The target was a flavin reductase like domain-containing protein from Bacillota: MPFYDLEKKWAVLTSGDKEKFNQMTVSWGGFGTIWNKPVVTVYVRHNRYTYEFIENNEYFTLSFFSDEYKKDLSILGSKSGKDINKLSLTNLNVEYNENFVTYKEAVLTIICKKLYGQDLNMDNMSEEIKEKYYSNDPVHKMYIGEVIDIIDRR

The starting design was a minibinder of 65 residues: MSREPTPEDELFARTMRALADYFGLSLGTDDYDEVLEIIRRNPGNMWIFWDEDGKATLVANLEDQ

Backbone model:
């Protein structure tokens, strides 16, 4: 267990287009099958600026990076995009597509079309989970997106 | 009984392989065609989950259908 805190891998969730987009680091996720479609799951708290984007856009992307970009991802996870241009503080370079935004430095990007979203209902949570994650913070909304393509640069 | 892979089967296999490689998880084979066949025979039986600790878990129920 000696390097537990040093081995984190984060994905960057991005939603929006060339006119306006926002991104955040996300830690939790899954990839599998629902409705006979390849899907990912992501989780976004209601108080994140990115929440407004994923709510109002049909597509989102999930980008994975090598460990050399840990500092850049930390900036994206700790700074609000509402008041500052978080990307100007990083070494990441964006690529614009018609319905989504990606990053040149990502080793893997999963491009998703949003299929479903549901707030995690606190009435259905164990007491352990409520106390650990939601006693002072808003719930996450879970989104399920269909994987429509990937960009694999490895 | 195997059927022809669909574009969705191939996208799933590519995505599963890319994620497994990223997280250092074994799919039990390096042969892409074998991965694809496993997926086609076991739809809905393979998931990768990841969390804040950088850990990822492959969950698979690979039973004969």
């Amino acid at each position: 267990m000696p390097f537990y805190d040093l081995e984190k891998k984060w994905a960057v969730l991005t939603s929006g287009d060339k006119e306006k987009f926002n991104q955040m680091t996300v830690s939790w996720g899954g990839f599998g099958t629902i409705w006979n479609k390849p899907v990912v799951t992501v989780y976004v708290r209601h108080n994140r600026y990115t929440y407004e984007f994923i709510e109002n856009n049909e597509y989102f992307t999930l980008s994975f990076f090598s460990d050399e970009y840990k500092k850049d991802l930390s900036i994206l996870g700790s700074k609000s995009g509402k008041d500052i241009n978080k990307l100007s503080l990083t070494n990441l370079n964006v690529e614009y597509n018609e319905n989504f935004v990606t990053y040149k430095e990502a080793v893997l990007t999963i491009i998703c079309k949003k299929l479903y979203g549901q707030d995690l209902n606190m009435d259905n949570m164990s007491e352990e989970i409520k106390e650990k994650y939601y006693s002072n913070d808003p719930v996450h909304k879970m989104y399920i997106g269909e994987v429509i393509d990937i960009i694999d640069r490895r | 009984m195997s059927r022809e892979p669909t574009p969705e089967d191939e996208l799933f296999a590519r995505t599963m392989r890319a994620l497994a490689d990223y997280f250092g998880l074994s799919l039990g084979t390096d042969d892409y065609d074998e991965v694809l066949e496993i997926i086609r025979r076991n739809p809905g039986n393979m998931w990768i989950f990841w969390d804040e600790d950088g850990k990822a878990t492959l969950v698979a129920n690979l039973e004969d259908q």

The site lay mostly on the target's β-strands, around Phe31. The binder's first helix covered a hydrophobic patch that included target Phe31, Phe64, Leu108, Ile110 and Ile150. Beside it, the binder's first strand made backbone hydrogen bonds from Ile48 and Trp50 to target Phe31 and Gly29. All structures and outcomes here were computed, not measured in an experiment. Each design added mutations to the best binder so far, called the parent.

The first design combined F12V and G54Q. Binder Phe12 had rested on target Phe31, Gly32 and Pro38, while Gly54 grazed target Glu7, Lys8 and Lys9. The pair was predicted to weaken binding greatly. Gln54 gained a hydrogen bond to the target Lys8 backbone, but Val12 reached only Pro38, suggesting that the new bond could not repay the lost aromatic packing.

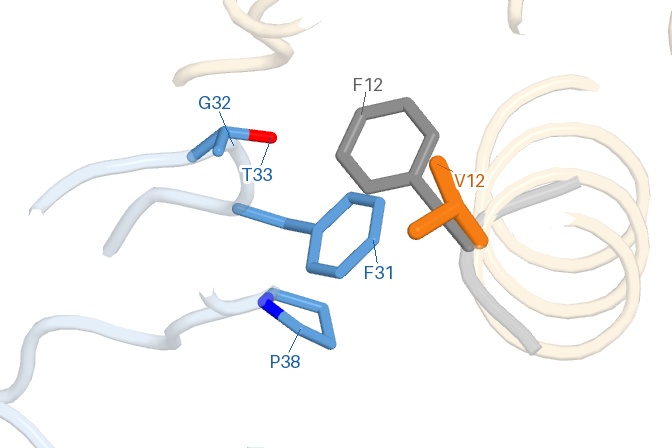
F12V near target Phe31, Gly32 and Pro38, with the old side chain gray, the new one orange and target residues blue. Throughout, dashed lines are the polar contacts of just the one model drawn; only those that persist from model to model count as bonds in the text.

T15V and L19I altered neighboring helical turns. Both original residues touched target Phe31 and Ile110, and Leu19 also reached target Phe64 and Leu108. Predicted binding diminished sharply, and no reliable bound arrangement emerged. Isoleucine branches closer to the backbone than leucine and may have fitted poorly, although this design did not separate the mutations.

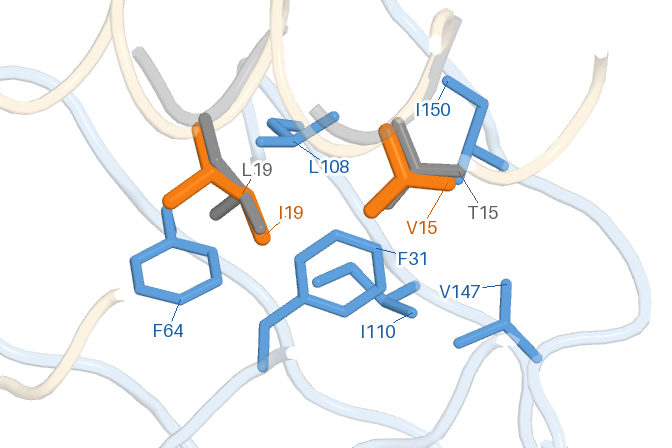
L19I and T15V beside target Phe31, Phe64, Leu108 and Ile110.

L11K replaced a leucine lying against target Val147, Ile148 and Asp149, and D51L replaced an aspartate that skimmed target Lys9, Ser27 and Trp28. Together they were predicted to destabilize the complex severely. The binder could not be placed with confidence, so no new contacts were available to explain the loss.

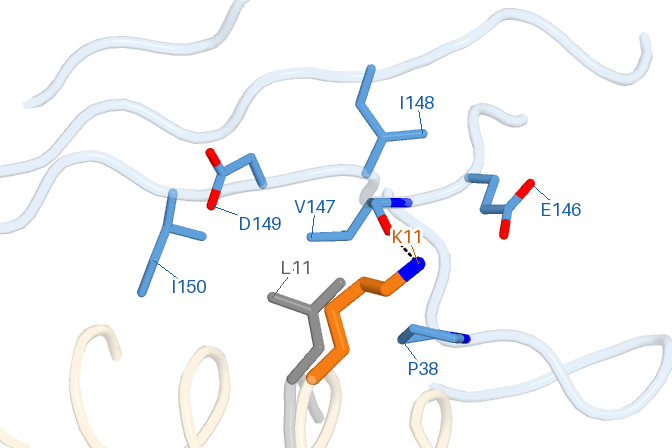
L11K near target Val147, Ile148 and Asp149.

The next design carried L19V, Y22R and D51E. Binder Leu19 sat in the hydrophobic patch and Asp51 at the rim, while Tyr22 touched target Lys9, Phe64, Phe65 and Val107 and hydrogen-bonded to the Phe65 backbone. A large weakening of binding was predicted, with no dependable pose. Shortening the leucine while exchanging a ring for a charge probably removed too much nonpolar packing.

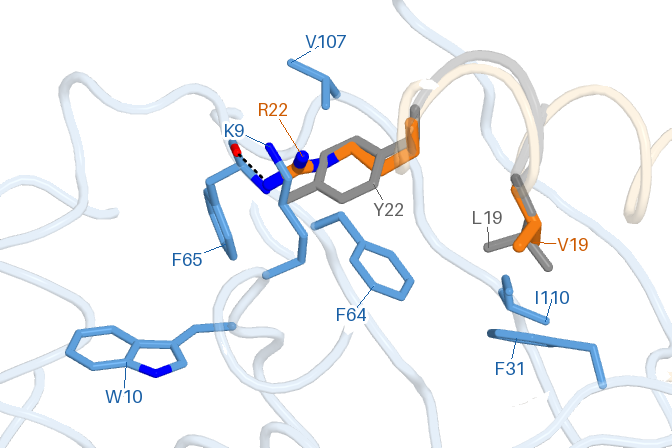
Y22R and L19V with target Phe31, Phe64, Phe65 and Val107.

E8A changed a glutamate with no lasting target contact, and T15V changed the threonine against target Phe31, Ile110 and Ile150. Predicted binding was essentially unchanged, and the parent was kept. Val15, similar in shape to threonine, held the same contacts, and binder Asp21 gained a salt bridge to target Arg154. This tolerance pointed to L19I as the likelier cause of the earlier loss.

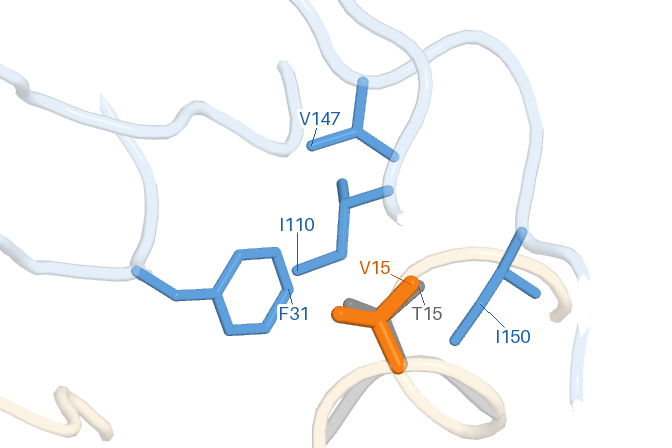
T15V among target Phe31, Ile110, Val147 and Ile150.

M46F and E52S lay in the binder's first strand, where Met46 brushed target Phe31 and Gly32, and Glu52 hydrogen-bonded to target Trp28. They were predicted to diminish binding. Phe46 added no real packing, Ser52 lost the hydrogen bond, and binder Trp47 lost touch with target Ile34, Val39 and Thr41. Either loss could have loosened the strand.

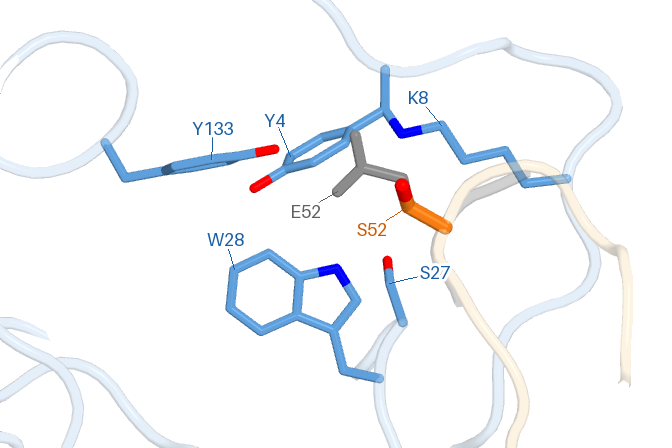
E52S near target Lys8, Ser27 and Trp28.

Y22W enlarged the ring lying on target Phe64, Phe65 and Val107, while D53G removed a loop side chain that grazed target Lys8. This design was predicted to strengthen binding and became the parent. Trp22 kept those three partners without tyrosine's hydrogen bond, and Gly53 stayed peripheral. Binder Asp21 paired with target Arg154, although binder Trp50 left target Phe64. The broader indole may have covered the nonpolar surface better, but the glycine could also have contributed.

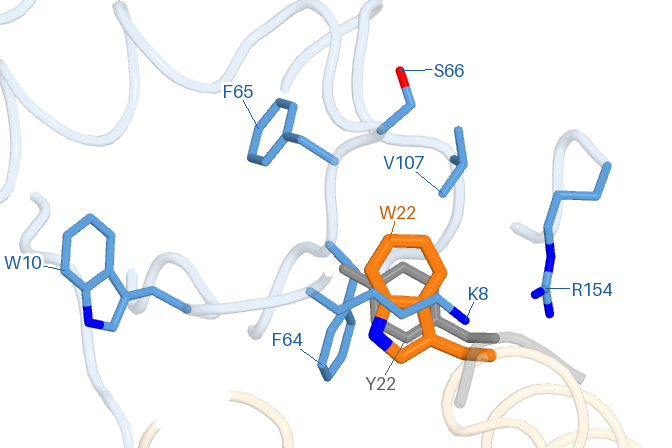
Y22W beside target Phe64, Phe65 and Val107.

T15A, A18T and W50F came next. Binder Thr15 touched target Phe31 and Ile150, Ala18 met target Leu108 and Arg154, and Trp50 spanned target Trp28 through Phe31 and Leu62. The combination was predicted to destabilize the complex greatly and left its geometry uncertain. Two smaller side chains may have uncovered target Phe31, or Thr18 may have crowded its neighbors.

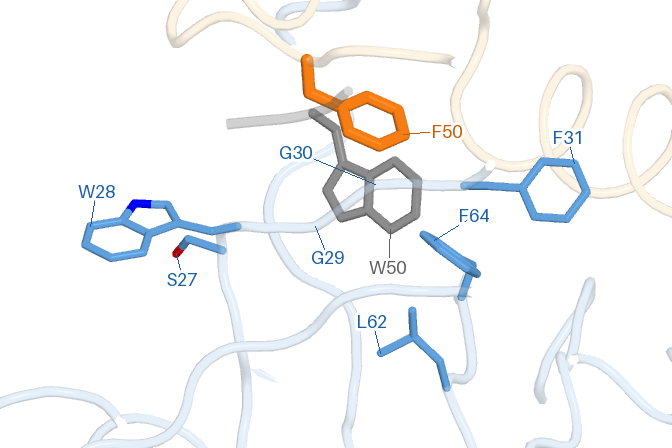
W50F, laid onto the parent's pose, with target Trp28, Phe31 and Leu62.

D51A and G54L flanked a binder loop. Asp51 now hydrogen-bonded to target Trp28, and Gly54 lay lightly against target Lys8 and Lys9. Binding was predicted to weaken markedly, and no trustworthy placement was found. Alanine could not supply a side-chain hydrogen bond, and leucine may have strained a turn that suited glycine.

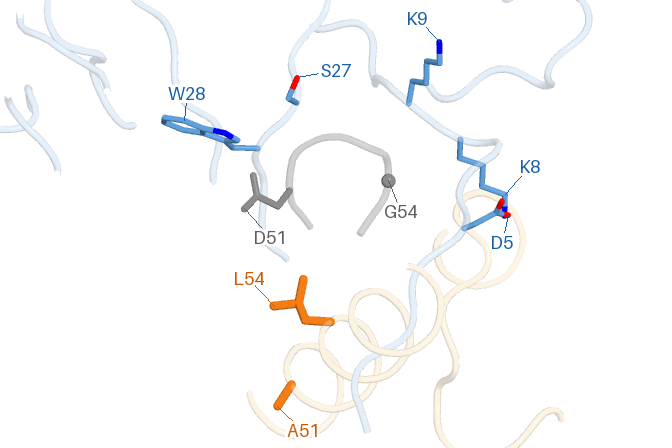
D51A and G54L, laid onto the parent's pose, near target Lys8, Lys9 and Trp28.

L11R and R14K changed the leucine on target Val147, Ile148 and Asp149 and the arginine on target Ile150. The two were predicted to diminish binding. Lys14 kept its contact. Arg11 formed a salt bridge with target Glu146 and a hydrogen bond to the Val147 backbone, but packed only against Ile148, and binder Glu8 came close to target Glu146. Reduced packing and like-charge repulsion plausibly outweighed the new polar bonds.

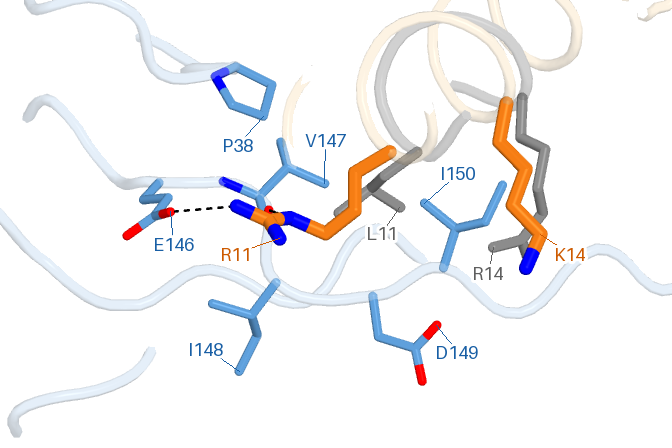
L11R and R14K along target Glu146 through Ile150.

Another design joined F12M, A18D and K55W. Binder Phe12 covered target Phe31, Gly32 and Pro38, Ala18 faced target Leu108, and Lys55 had no steady partner. The predicted complex was strongly destabilized, with no well-defined pose. Placing a carboxylate against leucine was a likely penalty, as was losing the ring at position 12.

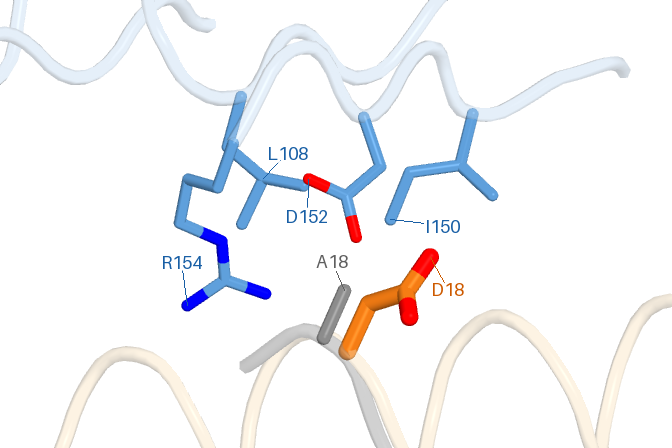
A18D near target Leu108, Asp152 and Arg154.

A18R lengthened the same alanine beside target Leu108, and W47L replaced a tryptophan that stretched across target Gly30 through Ile34, Val39 and Thr41. These mutations were predicted to diminish binding greatly, and the binder's position was unresolved. Leucine probably could not cover so broad a surface, and arginine may have lacked room.

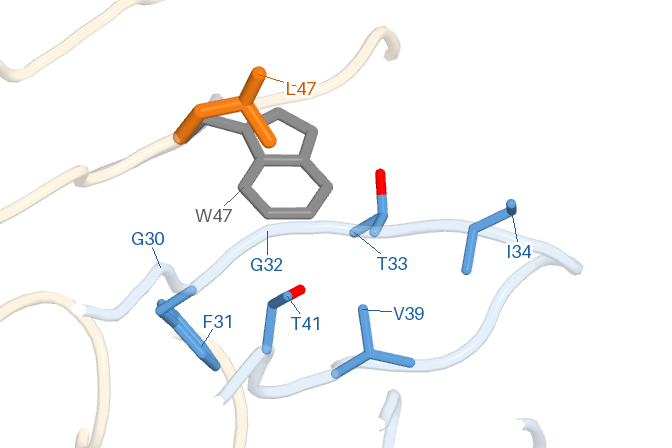
W47L over target Phe31, Ile34, Val39 and Thr41.

F12Y added a hydroxyl to the ring on target Phe31, Gly32 and Pro38, while F23M replaced a ring touching target Phe64. Predicted binding weakened drastically, without a credible bound structure. Burying an unpaired hydroxyl or losing an aromatic contact could each have been responsible.

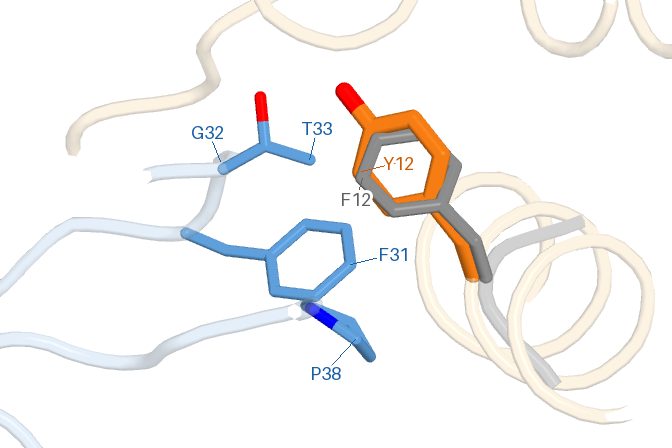
F12Y beside target Phe31, Gly32 and Pro38.

E8R, T15V and I39V were then combined. Of the original residues, only Thr15 touched the target steadily, at Phe31 and Ile150. The design was predicted to boost binding, and all three mutations passed into the new parent. Arg8 lay against target Pro38 and hydrogen-bonded to target Thr33 and the Asn36 backbone. Val15 kept the threonine's partners, and Val39 stayed off the interface. Since T15V with E8A had been neutral, arginine's long reach was the likeliest source of the gain, though it was not tested alone.

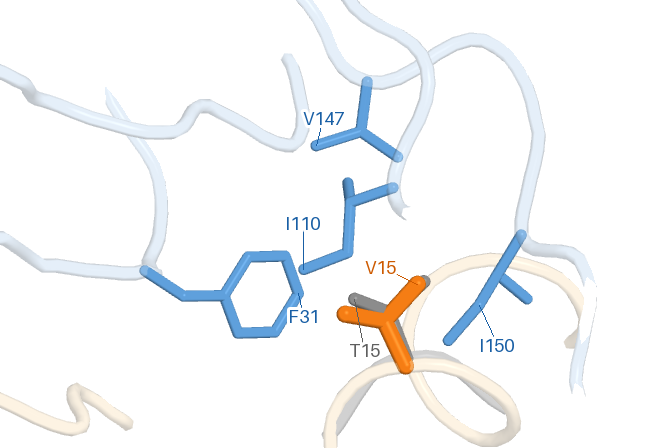
T15V with target Phe31, Ile110 and Ile150.

I48V shortened a residue whose backbone paired with target Phe31, and E52D shortened one that now only skimmed target Ser27, Trp28 and Tyr133. They were predicted to destabilize the complex severely, leaving no convincing pose. The parent's contacts did not explain so large an effect from such conservative changes.

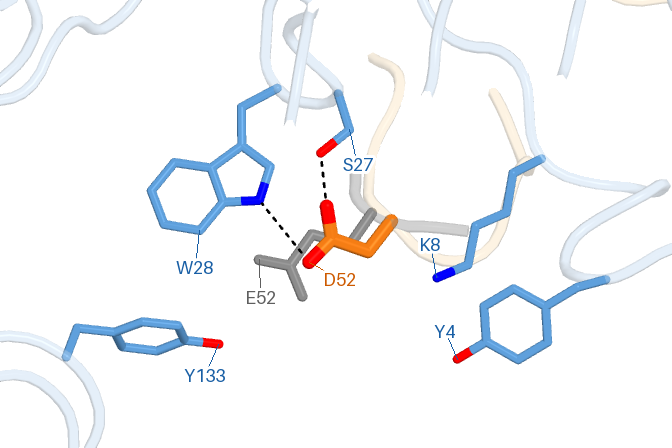
E52D near target Ser27, Trp28 and Tyr133.

W22V replaced the indole on target Phe64, Phe65, Val107 and Leu108, and I48M altered the strand residue paired with target Phe31. Binding was predicted to diminish steeply, and the binder could not be reliably positioned. Valine was probably too small to span the tryptophan's patch, although methionine might also have disturbed the strand.

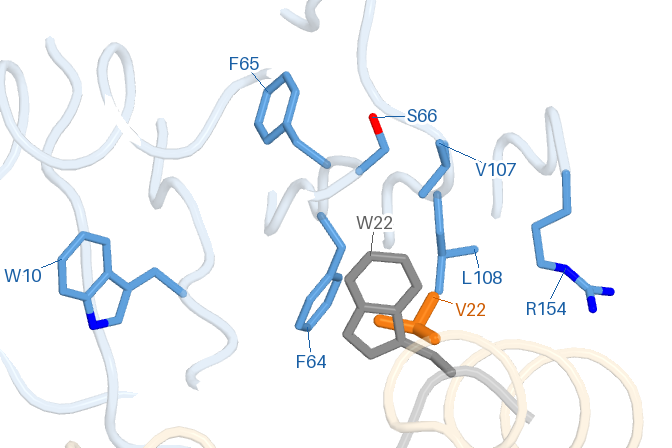
W22V beside target Phe64, Phe65, Val107 and Leu108.

R17M and R40V replaced arginines in the binder's first and second helices, neither in steady contact with the target. The pair was predicted to stabilize the complex and was carried forward. Met17 only grazed target Arg154, and Val40 remained outside the interface. The binder's Trp22 gained a backbone hydrogen bond to target Lys9, while its Arg14 lost a salt bridge to target Asp149 and its Ala18 a hydrogen bond to target Arg154. These shifts offered no clear reason for the gain.

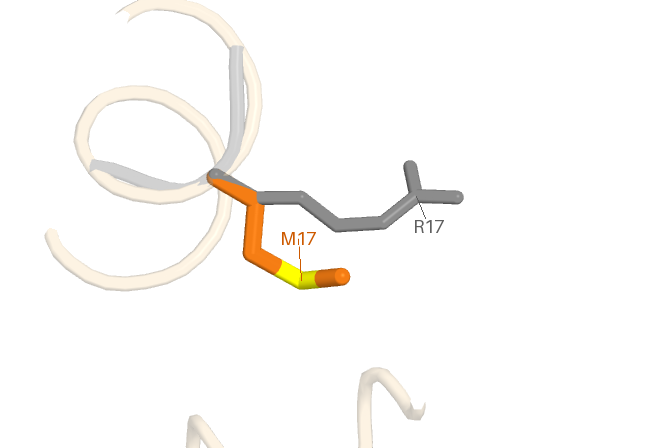
R17M, with no target residue close enough to be drawn.

A18T enlarged the alanine against target Leu108, and W22Y restored tyrosine where tryptophan touched target Lys9, Phe64, Phe65, Val107 and Leu108. This design was predicted to weaken binding greatly. Thr18 still met Leu108. Tyr22 regained its hydrogen bond to the Phe65 backbone but did not pack against Phe65 or Leu108, and binder Asp51 lost its bond to target Trp28. The smaller ring probably mattered, though Thr18 may have shared the blame.

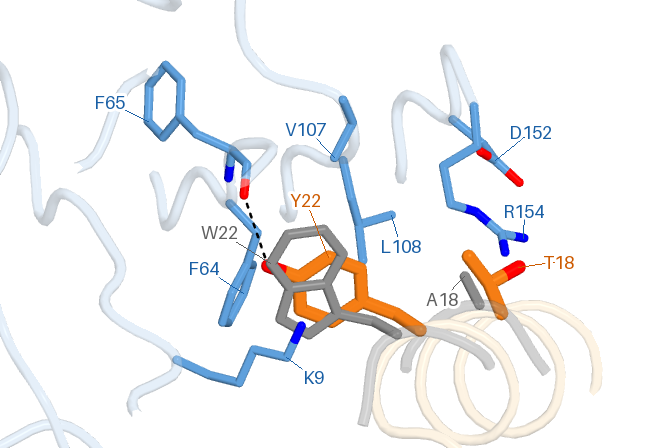
W22Y and A18T with target Lys9, Phe64, Phe65 and Leu108.

L19V shortened the leucine on target Phe31, Phe64 and Ile110, and D21E lengthened the aspartate paired with target Arg154. A large destabilization of the complex was predicted. Glu21 preserved the salt bridge, but Val19 reached only target Phe31, and binder Phe12 and Val15 both lost contact with that ring. The shorter side chain at position 19 seemed to have unsettled packing along the helix.

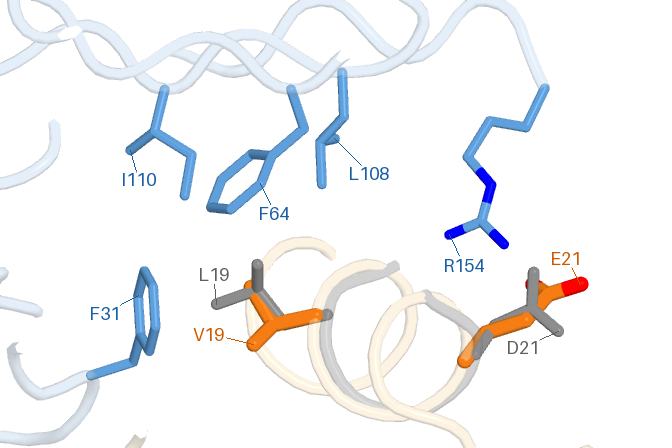
L19V and D21E near target Phe31, Phe64, Ile110 and Arg154.

The best design carried E8R, T15V, R17M, Y22W, I39V, R40V and D53G, which together were predicted to strengthen binding greatly over the start, with a confidently modelled interface: MSREPTPRDELFARVMMALADWFGLSLGTDDYDEVLEIVVRNPGNMWIFWDEGGKATLVANLEDQ

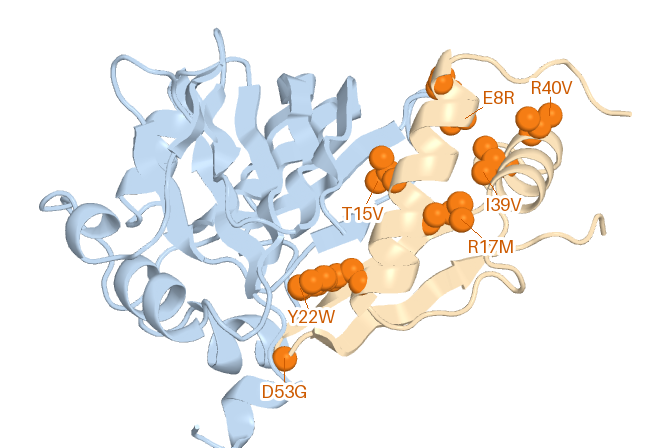
The final complex, with the target pale blue, the binder pale orange and side chains that differ from the start as orange spheres.

The predictions favored a binder that enclosed target Phe31 between a nonpolar helix face and a paired strand. On the binder's helix, this meant leucines at 11 and 19, phenylalanines at 12 and 23, methionine at 16, valine or threonine at 15, a small alanine at 18 and a broad tryptophan at 22. On its strand, Trp47 and Trp50 supplied wide aromatic surfaces, while Ile48 and Trp50 made the backbone pairing. Charged residues suited the rim, where binder Arg8, Asp21 and Asp51 met target Pro38, Arg154 and Trp28, respectively.

Because mutations always came in groups, each preference remained an inference. Still, the predictions disfavored designs that shrank the aromatic residues, put a β-branched residue at 19, enlarged Ala18, placed a charge at 11, or altered Ile48, Asp51, Glu52 or Gly54. Added polar bonds generally did not appear to make up for lost hydrophobic packing.